The target is a bacterial antitoxin.

Target sequence: MSTMVTVHFPKTVYQRLQQQAKVLKKPVDDIVVQTVQRGLPLWLDIIPPDFERDLAQLDKLSAAQLRKIAGHKLAGIKQRKLDELLQKNSDGTLTSKEAVRLDAIHLEANLLMLKKAKALALLKDKGHKPPPSKRRG

Starting minibinder sequence: MSRRRRRRDEEQIALFLAIYRRLLRRLQIVMDDLDDDDDLDAIVALVQAILELIREYRRYRAGRQ

In silico complex, binder last:
């Protein structure tokens, strides 16, 4: 089942899409879909191939090591950049270069969160109490 | 390659990423407000679902390559 959505582009983004459509002799709708598809595979395709193995290695760690992983944080500089780029995305002022950077930082943050979540799951499985929530605490 | 098959592949890849992002957002919410064993059970389930999604996506991409 396909989903229909209405999307508003910044003028410069739409002009670039139209220029590509003209060069490739394709409808602009096809260029939009192709551009989104190329961006989408980059996120899942750049998840490190050994990421699942790295997560499996957590099974071998002690509770102390798992608690340390559960407390890991994205570097402060990267967190500030992520917040800045998310604000620009919300404001509609994000450039194409900034969108690629946002995706890369988002991927890094998501992989870290998955690692932390796995550590918490293993601590529960070993009968340990999870660390308090860092966000509220 | 037909236009219909290519469009269907494109839609399937977009679906994988939409589900991935949704599951990650839900996981973030639970981890930010982690309080009890039900939250831990949700984390276990979400981690398993995300890892399975990554495996399904990789199988899908390998079959399309």
């Amino acid at each position: 089942m396909s989903t229909m959505v209405t999307v508003h582009f910044p003028k410069t983004v739409y002009q670039r899409l139209q220029q590509q459509a003209k060069v490739l002799k394709k409808p602009v709708d096809d260029i939009v879909v192709q551009t989104v598809q190329r961006g989408l595979p980059l996120w899942l395709d750049i998840i490190p191939p050994d990421f699942e193995r790295d997560l499996a290695q957590l099974d071998k760690l002690s509770a102390a090591q798992l608690r340390k992983i559960a407390g890991h944080k994205l570097a402060g500089i990267k967190q500030r950049k992520l917040d800045e780029l998310l604000q620009k995305n919300s404001d509609g002022t994000l450039t194409s270069k900034e969108a690629v950077r946002l995706d890369a930082i988002h991927l890094e943050a998501n992989l870290l969160m998955l690692k932390k979540a796995k550590a918490l799951a293993l601590l529960k499985d070993k009968g340990h109490k999870p660390p308090p929530s860092k966000r509220r605490g | 390659m037909s236009r219909r098959r290519r469009r269907r592949d494109e839609e399937q890849i977009a679906l994988f990423l939409a589900i991935y992002r949704r599951l990650l957002r839900r996981l973030q919410i639970v981890m930010d407000d982690l309080d009890d064993d039900d939250d831990l059970d949700a984390i276990v389930a979400l981690v398993q679902a995300i890892l399975e999604l990554i495996r399904e996506y990789r199988r899908y991409r390998a079959g399309r390559q």

All structures and outcomes below come from computational prediction rather than measurement, so real binding may differ.

## L27→V and I43→V

Problem: The starting design is the current lead. What happens when a hydrophobic side chain on each of its helices is shortened, with L27→V and I43→V?

Solution: The variant comes out behind in the prediction. On the first helix, L27 rests against the target's M113 and A117, whereas valine reaches only M113. On the second, position 43 still meets A117. The binder's M31 also loses touch with M113. Smaller side chains probably fill this space less well, though the two effects cannot be separated. Neither change is kept.

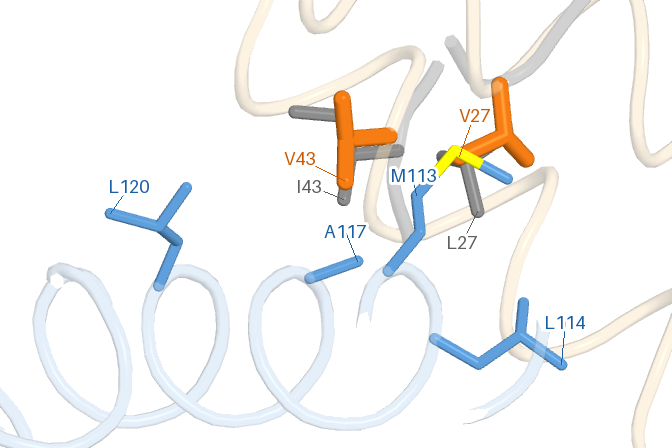
L27→V and I43→V, with old side chains in gray, new ones in orange, and the target's M113, L114, A117 and L120 in blue. In every panel, a dashed line is a polar contact in that particular model; only those that persist from model to model count as bonds in the text.

## D9→M and I13→R

Problem: Neither D9 nor I13, on the binder's first helix, holds a lasting contact with the target. Do D9→M and I13→R make a difference?

Solution: By the score, the variant is level with the current lead. M9 stays out of the interface, while R13 forms a salt bridge with the target's D45. An exposed charge pair may gain little over contact with water. The lead stands.

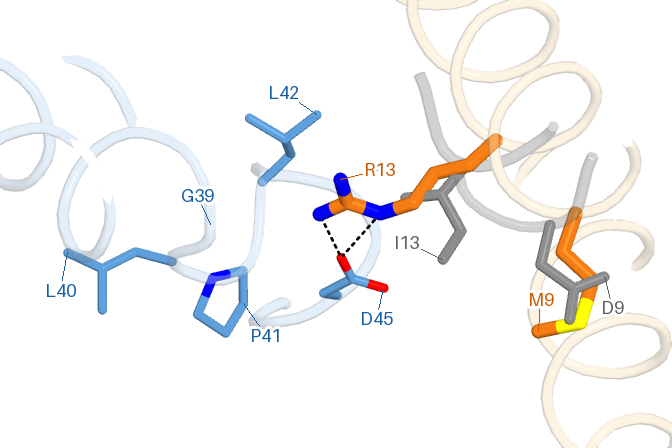
I13→R and D9→M, shown with the target's P41, L42 and D45.

## E10→Q and L17→R

Problem: On the same helix, E10→Q removes a negative charge and L17→R adds a positive one. How does the pair fare?

Solution: The prediction is essentially a tie. Position 10 does not engage the target in either form. L17 lies against the target's L44, and arginine gives that up for a faint brush with the target's R38 and L40. This suggests the leucine contributes little. Both changes are set aside.

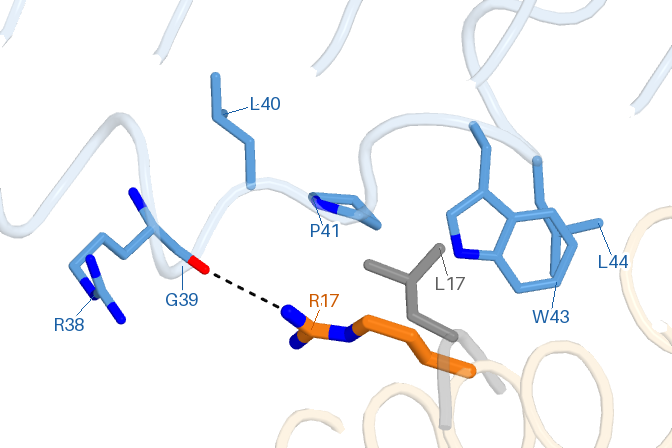
L17→R beside the target's R38, L40, W43 and L44.

## R6→K and R55→L

Problem: What follows from making the conservative R6→K together with R55→L, which removes a charge from the binder's second helix?

Solution: This variant is neither superior nor inferior by the score. Position 6 remains off the interface. R55 forms a salt bridge with the target's E52; leucine instead leans on that glutamate, as the binder's I54 and R58 now do too. The added packing may offset the lost bridge, or the bridge may matter little. The lead is unchanged.

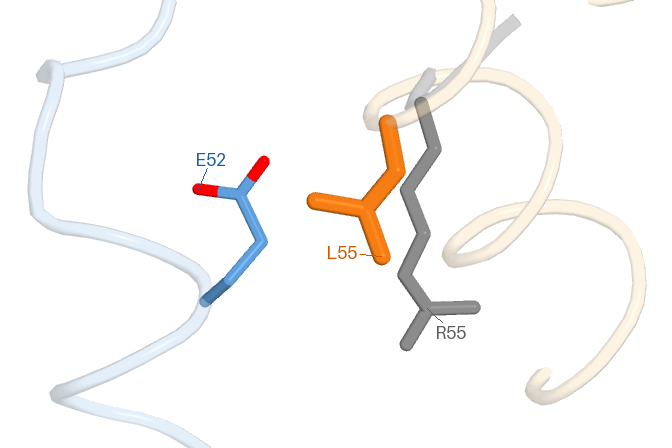
R55→L next to the target's E52.

## R21→I and R61→M

Problem: Suppose an arginine on each binder helix turns hydrophobic, through R21→I and R61→M. Where does that leave the design?

Solution: It is inferior by the score. Position 21 has no regular partner before or after. R61, however, pairs its charge with the target's D45, which methionine only grazes. Losing that salt bridge is a plausible cause, although the change is not tested alone. Both arginines stay.

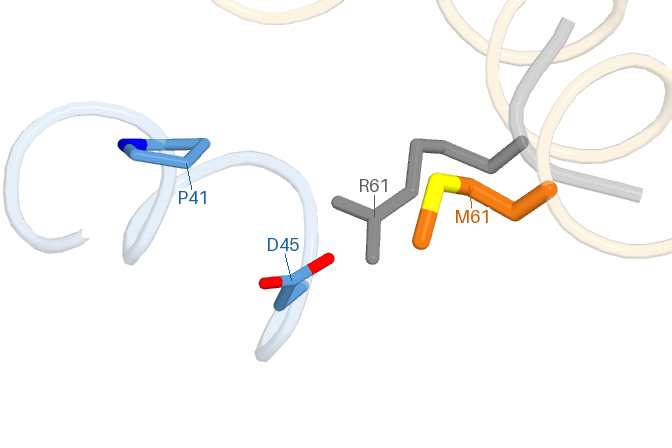
R61→M with the target's P41 and D45.

## L17→Q and L40→I

Problem: L17→Q puts a neutral amide on the binder's first helix, and L40→I moves a side-chain branch on the second. What would you expect?

Solution: The variant finishes about even in the prediction. Q17 keeps the contact with the target's L44 and also meets W43. I40 sits against the target's K124 and P130, as leucine does. Neither position appears to need leucine specifically, and the current lead remains.

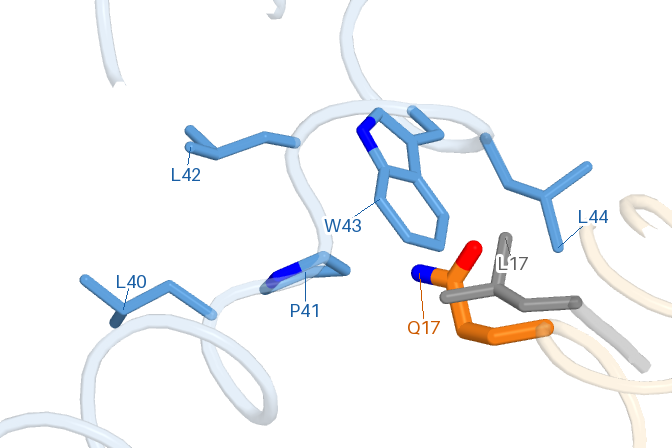
L17→Q alongside the target's L42, W43 and L44.

## L24→R and V44→M

Problem: How does the binder respond to longer side chains, a charged one from L24→R and a nonpolar one from V44→M?

Solution: The prediction puts this variant behind. L24, on the first helix, nestles among the target's N110, M113 and L114. Arginine hydrogen-bonds to N110 and retains M113 but loses L114, while M44 meets the target's A121 just as valine does.

The binder also shifts: its Y20 leaves the target's L44 to hydrogen-bond with N110, and its R58 loses a salt bridge to the target's E52. A charge in this largely hydrophobic patch may be responsible, but the bulkier methionine could contribute. Both changes are dropped.

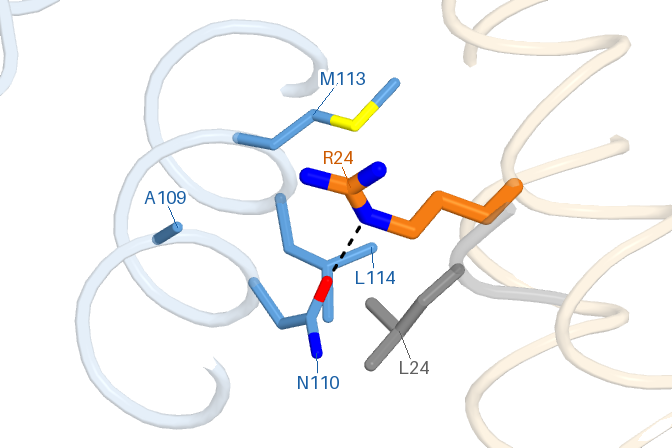
L24→R among the target's N110, M113 and L114.

## Y20→F

Problem: Y20→F removes only a hydroxyl from the binder's first helix. Does it matter?

Solution: The score hardly moves. Tyrosine contacts the target's L44, and phenylalanine contacts both L44 and W43. The aromatic ring seems sufficient for this nonpolar surface. The current lead keeps its tyrosine.

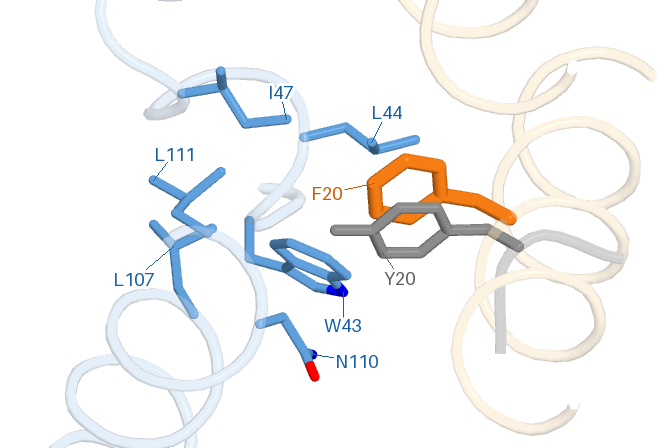
Y20→F near the target's W43, L44, I47 and N110.

## I43→T

Problem: What does I43→T do, placing a smaller, more polar residue on the binder's second helix?

Solution: The result is inferior by the score and is not kept. Both side chains touch the target's A117, so the contacts alone do not explain it. Threonine presumably offers less hydrophobic surface and brings a hydroxyl that alanine's methyl group cannot satisfy. A need for nonpolar bulk would also fit the earlier variant containing I43→V.

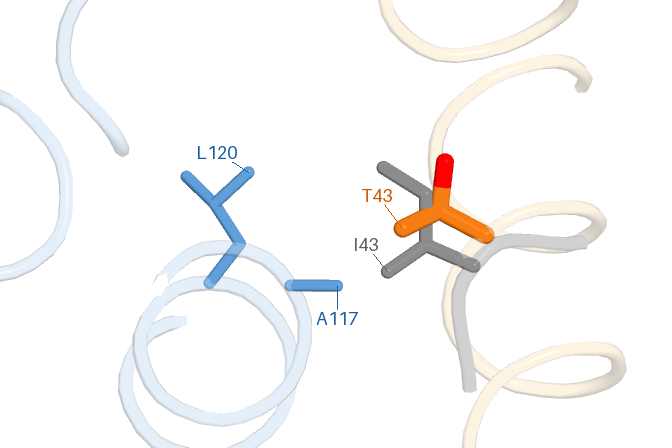
I43→T facing the target's A117 and L120.

## A14→E

Problem: With A14→E, the binder's first helix gains a negative charge. Which way does the prediction go?

Solution: The variant comes out neither ahead nor behind. Alanine has no consistent partner on the target and glutamate finds none, so the charge probably just meets water. The lead stays as it is.

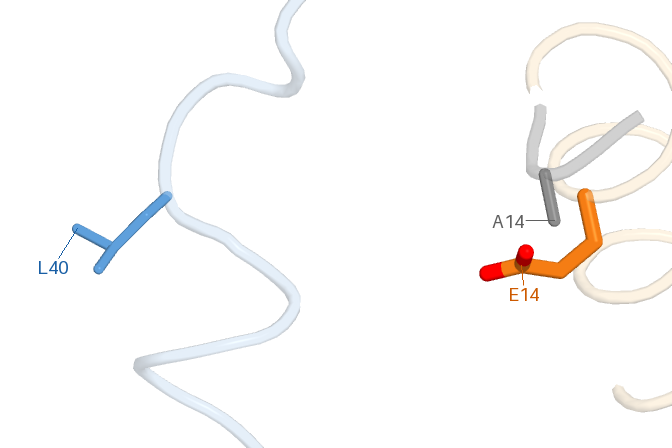
A14→E with the target's L40.

## L17→E

Problem: About a turn along that helix, L17→E also introduces a negative charge. What happens here?

Solution: This variant comes out far ahead in the prediction and becomes the current lead. Where leucine simply touches the target's L44, glutamate lies along L42 and W43 and hydrogen-bonds to the backbone of W43 and L44.

Those residues begin a target helix. In a helix's first turn, backbone NH groups lack their usual partners and carry partial positive charge, so a carboxylate is well suited to cap them. That would explain why the variants with arginine or the similarly shaped but neutral glutamine show no such gain.

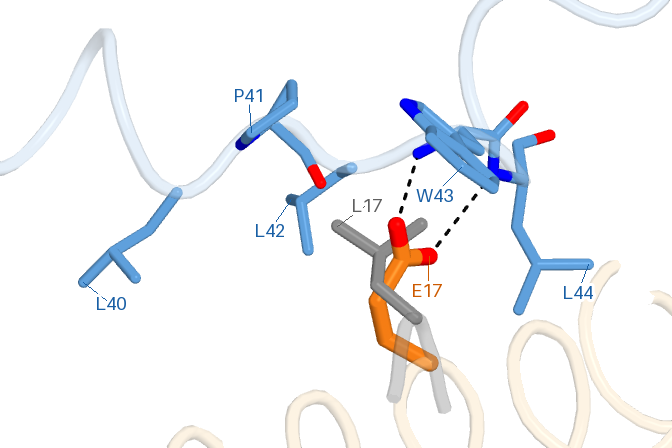
L17→E beside the target's L42, W43 and L44.

## R58→I

Problem: With E17 now in place, what is the effect of R58→I on the binder's second helix?

Solution: By the score, the variant is far inferior. R58 hydrogen-bonds to the backbone of the target's I47 and P48 and forms a salt bridge with the target's E52. Isoleucine maintains no contact at all. The site appears to call for arginine's reach, charge and hydrogen-bond donors, so R58 is retained.

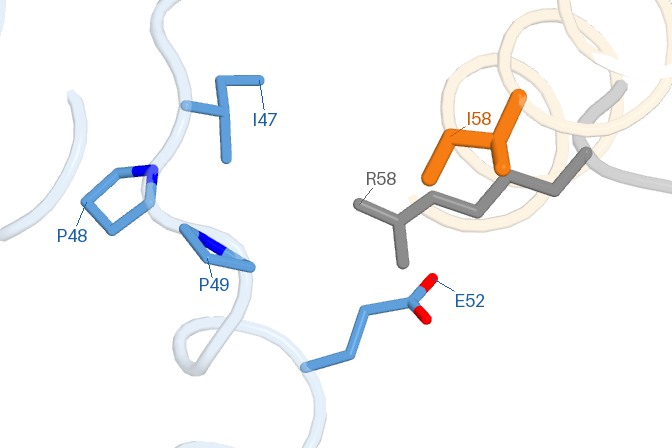
R58→I with the target's I47, P48 and E52.

## E17→I and D41→F

Problem: E17→I and D41→F exchange an acid on each binder helix for a hydrophobic residue. How does this compare with the current lead?

Solution: It falls far behind in the prediction. I17 touches the target's P41, but its side chain cannot hydrogen-bond to the backbone of W43 and L44. F41 merely skims the target's K124, with which aspartate forms a salt bridge. Elsewhere, the binder's L24 loses the target's W43 and M113, and its L34 loses L120.

Given the effect of L17→E, the missing cap likely accounts for part of the drop, while the share due to D41→F is unknown. Both acids stay.

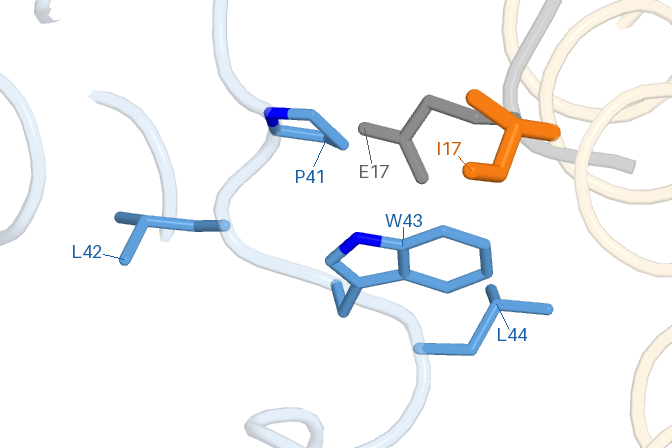
E17→I near the target's P41, W43 and L44.

## Y20→F and R55→Q

Problem: Now Y20→F is paired with R55→Q, a neutral polar residue on the binder's second helix. What is your guess?

Solution: The variant is superior by the score, and both changes join E17 in the current lead. F20 covers the target's W43, L44 and I47, as tyrosine does in this background. Q55 gives up arginine's packing and salt bridge with the target's E52.

Other contacts rearrange. The binder's R21 gains a salt bridge with the target's D103, and its L27 takes over from L24 against the target's L114. Its L34 loses hold of L120, and its R58 no longer bonds to the backbone of I47. These exchanges offer no clear explanation. Neither change earns the credit alone, since Y20→F was tested singly only before E17 was present.

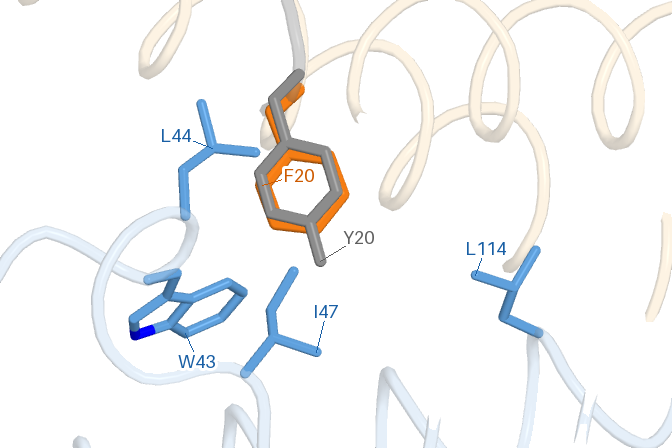
Y20→F against the target's W43, L44, I47 and L114.

## E52→A and R64→Q

Problem: The binder has an E52 of its own, on the second helix. What comes of neutralizing it and a later arginine, with E52→A and R64→Q?

Solution: The prediction is much the same as for the current lead. Neither position engages the target before or after, so these charges seem dispensable to the interface. The changes are not carried forward.

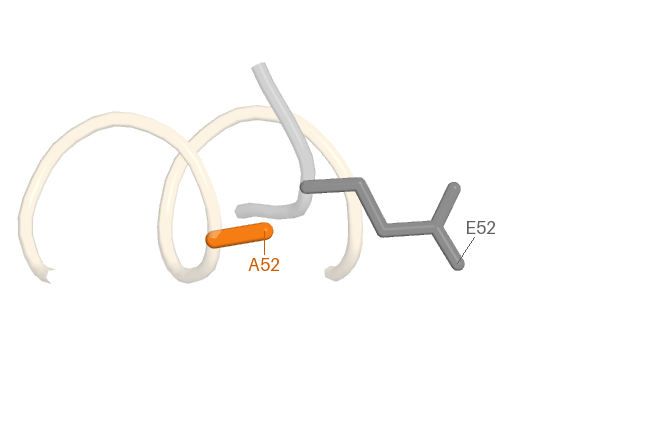
The binder's E52→A, with no target residue close enough to be drawn.

## I13→S and I29→R

Problem: I13→S and I29→R make the binder's first helix more polar. Does the score respond?

Solution: It stays roughly level. Position 13 only brushes the target's L42, whether as isoleucine or serine, and position 29 has no settled contact either way. Hydrophobic bulk appears unnecessary at these peripheral sites. The current lead holds.

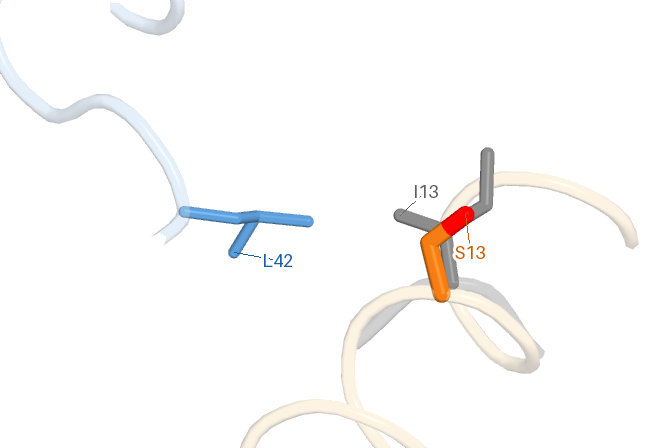
I13→S close to the target's L42.

## R21→L

Problem: What happens if R21→L alone replaces a charge on the binder's first helix with a nonpolar side chain?

Solution: The two designs are about equal by the score. Leucine preserves arginine's contact with the target's W43 but loses the salt bridge to D103. That bridge therefore seems to add little, and is a doubtful explanation for the earlier gain with Y20→F and R55→Q. The lead keeps R21.

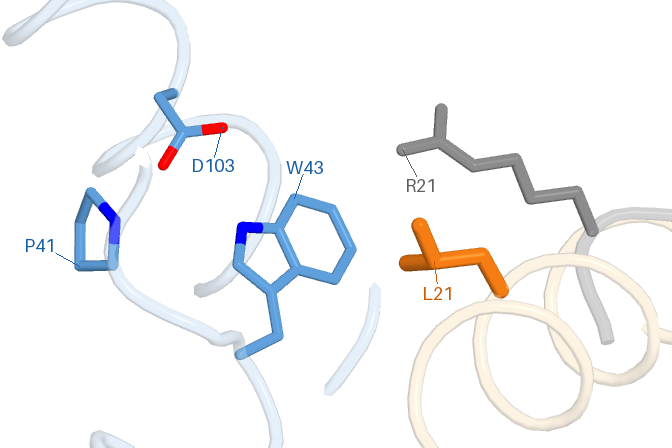
R21→L with the target's P41, W43 and D103.

## L34→P

Problem: Proline restricts the backbone. How does L34→P fare in the loop joining the binder's helices?

Solution: It runs even with the current lead in the prediction. Leucine has only a glancing contact with the target's L120, whereas proline settles against S133, and the binder's V44 gains contact with the target's K124. The loop apparently accommodates proline without benefit, and the change is not adopted.

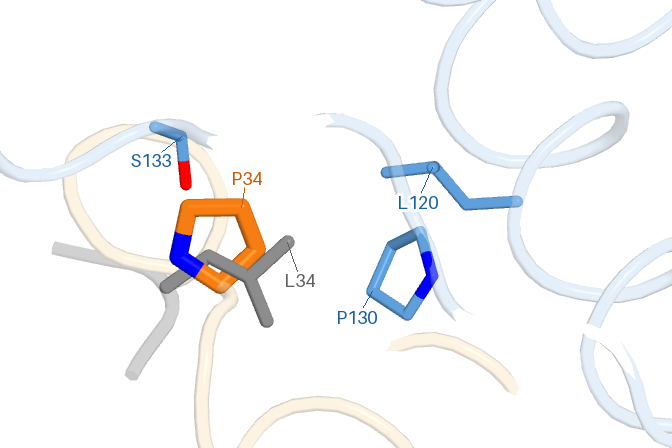
L34→P near the target's L120, P130 and S133.

## V44→A and L51→I

Problem: On the binder's second helix, V44→A trims one side chain and L51→I reshapes another. What is the net result?

Solution: The score shows no real difference. Alanine scarcely reaches the target's A121, on which valine rests. Meanwhile I51 fits against the target's L55 and K118, which leucine only grazes. A small loss and a small gain may cancel, or both may be negligible. Neither change is kept.

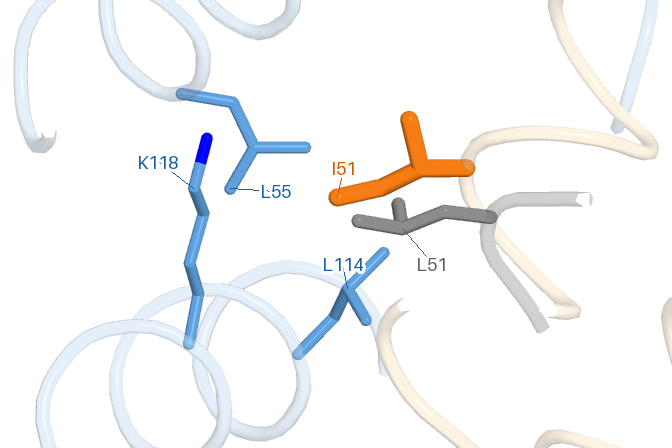
L51→I among the target's L55, L114 and K118.

## What the target asks of a binder

The best design overall carries L17→E, Y20→F and R55→Q. It comes out far ahead of the starting design in the prediction, and its interface is modelled with confidence.

Final sequence: MSRRRRRRDEEQIALFEAIFRRLLRRLQIVMDDLDDDDDLDAIVALVQAILELIQEYRRYRAGRQ

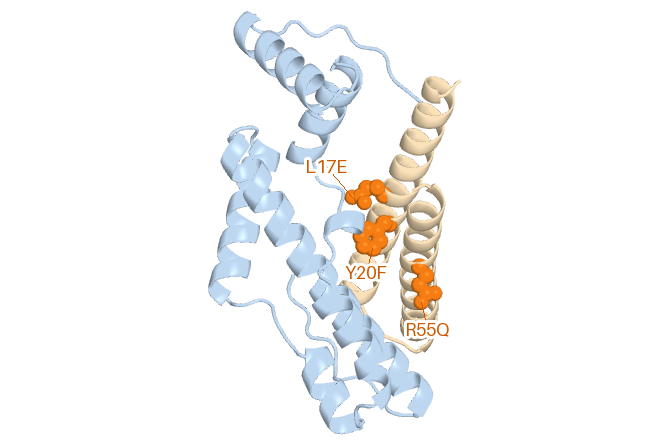
The whole final complex, with the target in pale blue, the binder in pale orange, and the side chains from L17→E, Y20→F and R55→Q as orange spheres.

The predictions favor polar side chains that reach the target's backbone. The clearest is glutamate at binder position 17, which appears to cap the target helix at W43 and L44. Arginine at 58 is also strongly favored, and in the final model it bonds to the target's L44 backbone and pairs with the target's E52. The salt bridges from binder R61 to target D45 and from binder D41 to target K124 look worth preserving, though that evidence comes from paired changes.

The models also favor well-filled hydrophobic contacts. The binder's L24, L27, M31, I43, V47 and I50 cover the target helix around M113, L114 and A117. Its F20, I54 and Y57 cover the patch formed by the target's W43, L44 and I47. Phenylalanine at 20 with glutamine at 55 is the preferred combination among those tried.

The predictions argue against hydrophobic replacements for E17 or R58 and against a small polar residue at binder position 43. Less certainly, they discourage shortening L27 and I43 together or placing a charge at 24. Salt bridges from binder positions 13, 21 and 55 show no clear benefit, so where a charge sits seems to matter more for predicted binding than simply making another pair.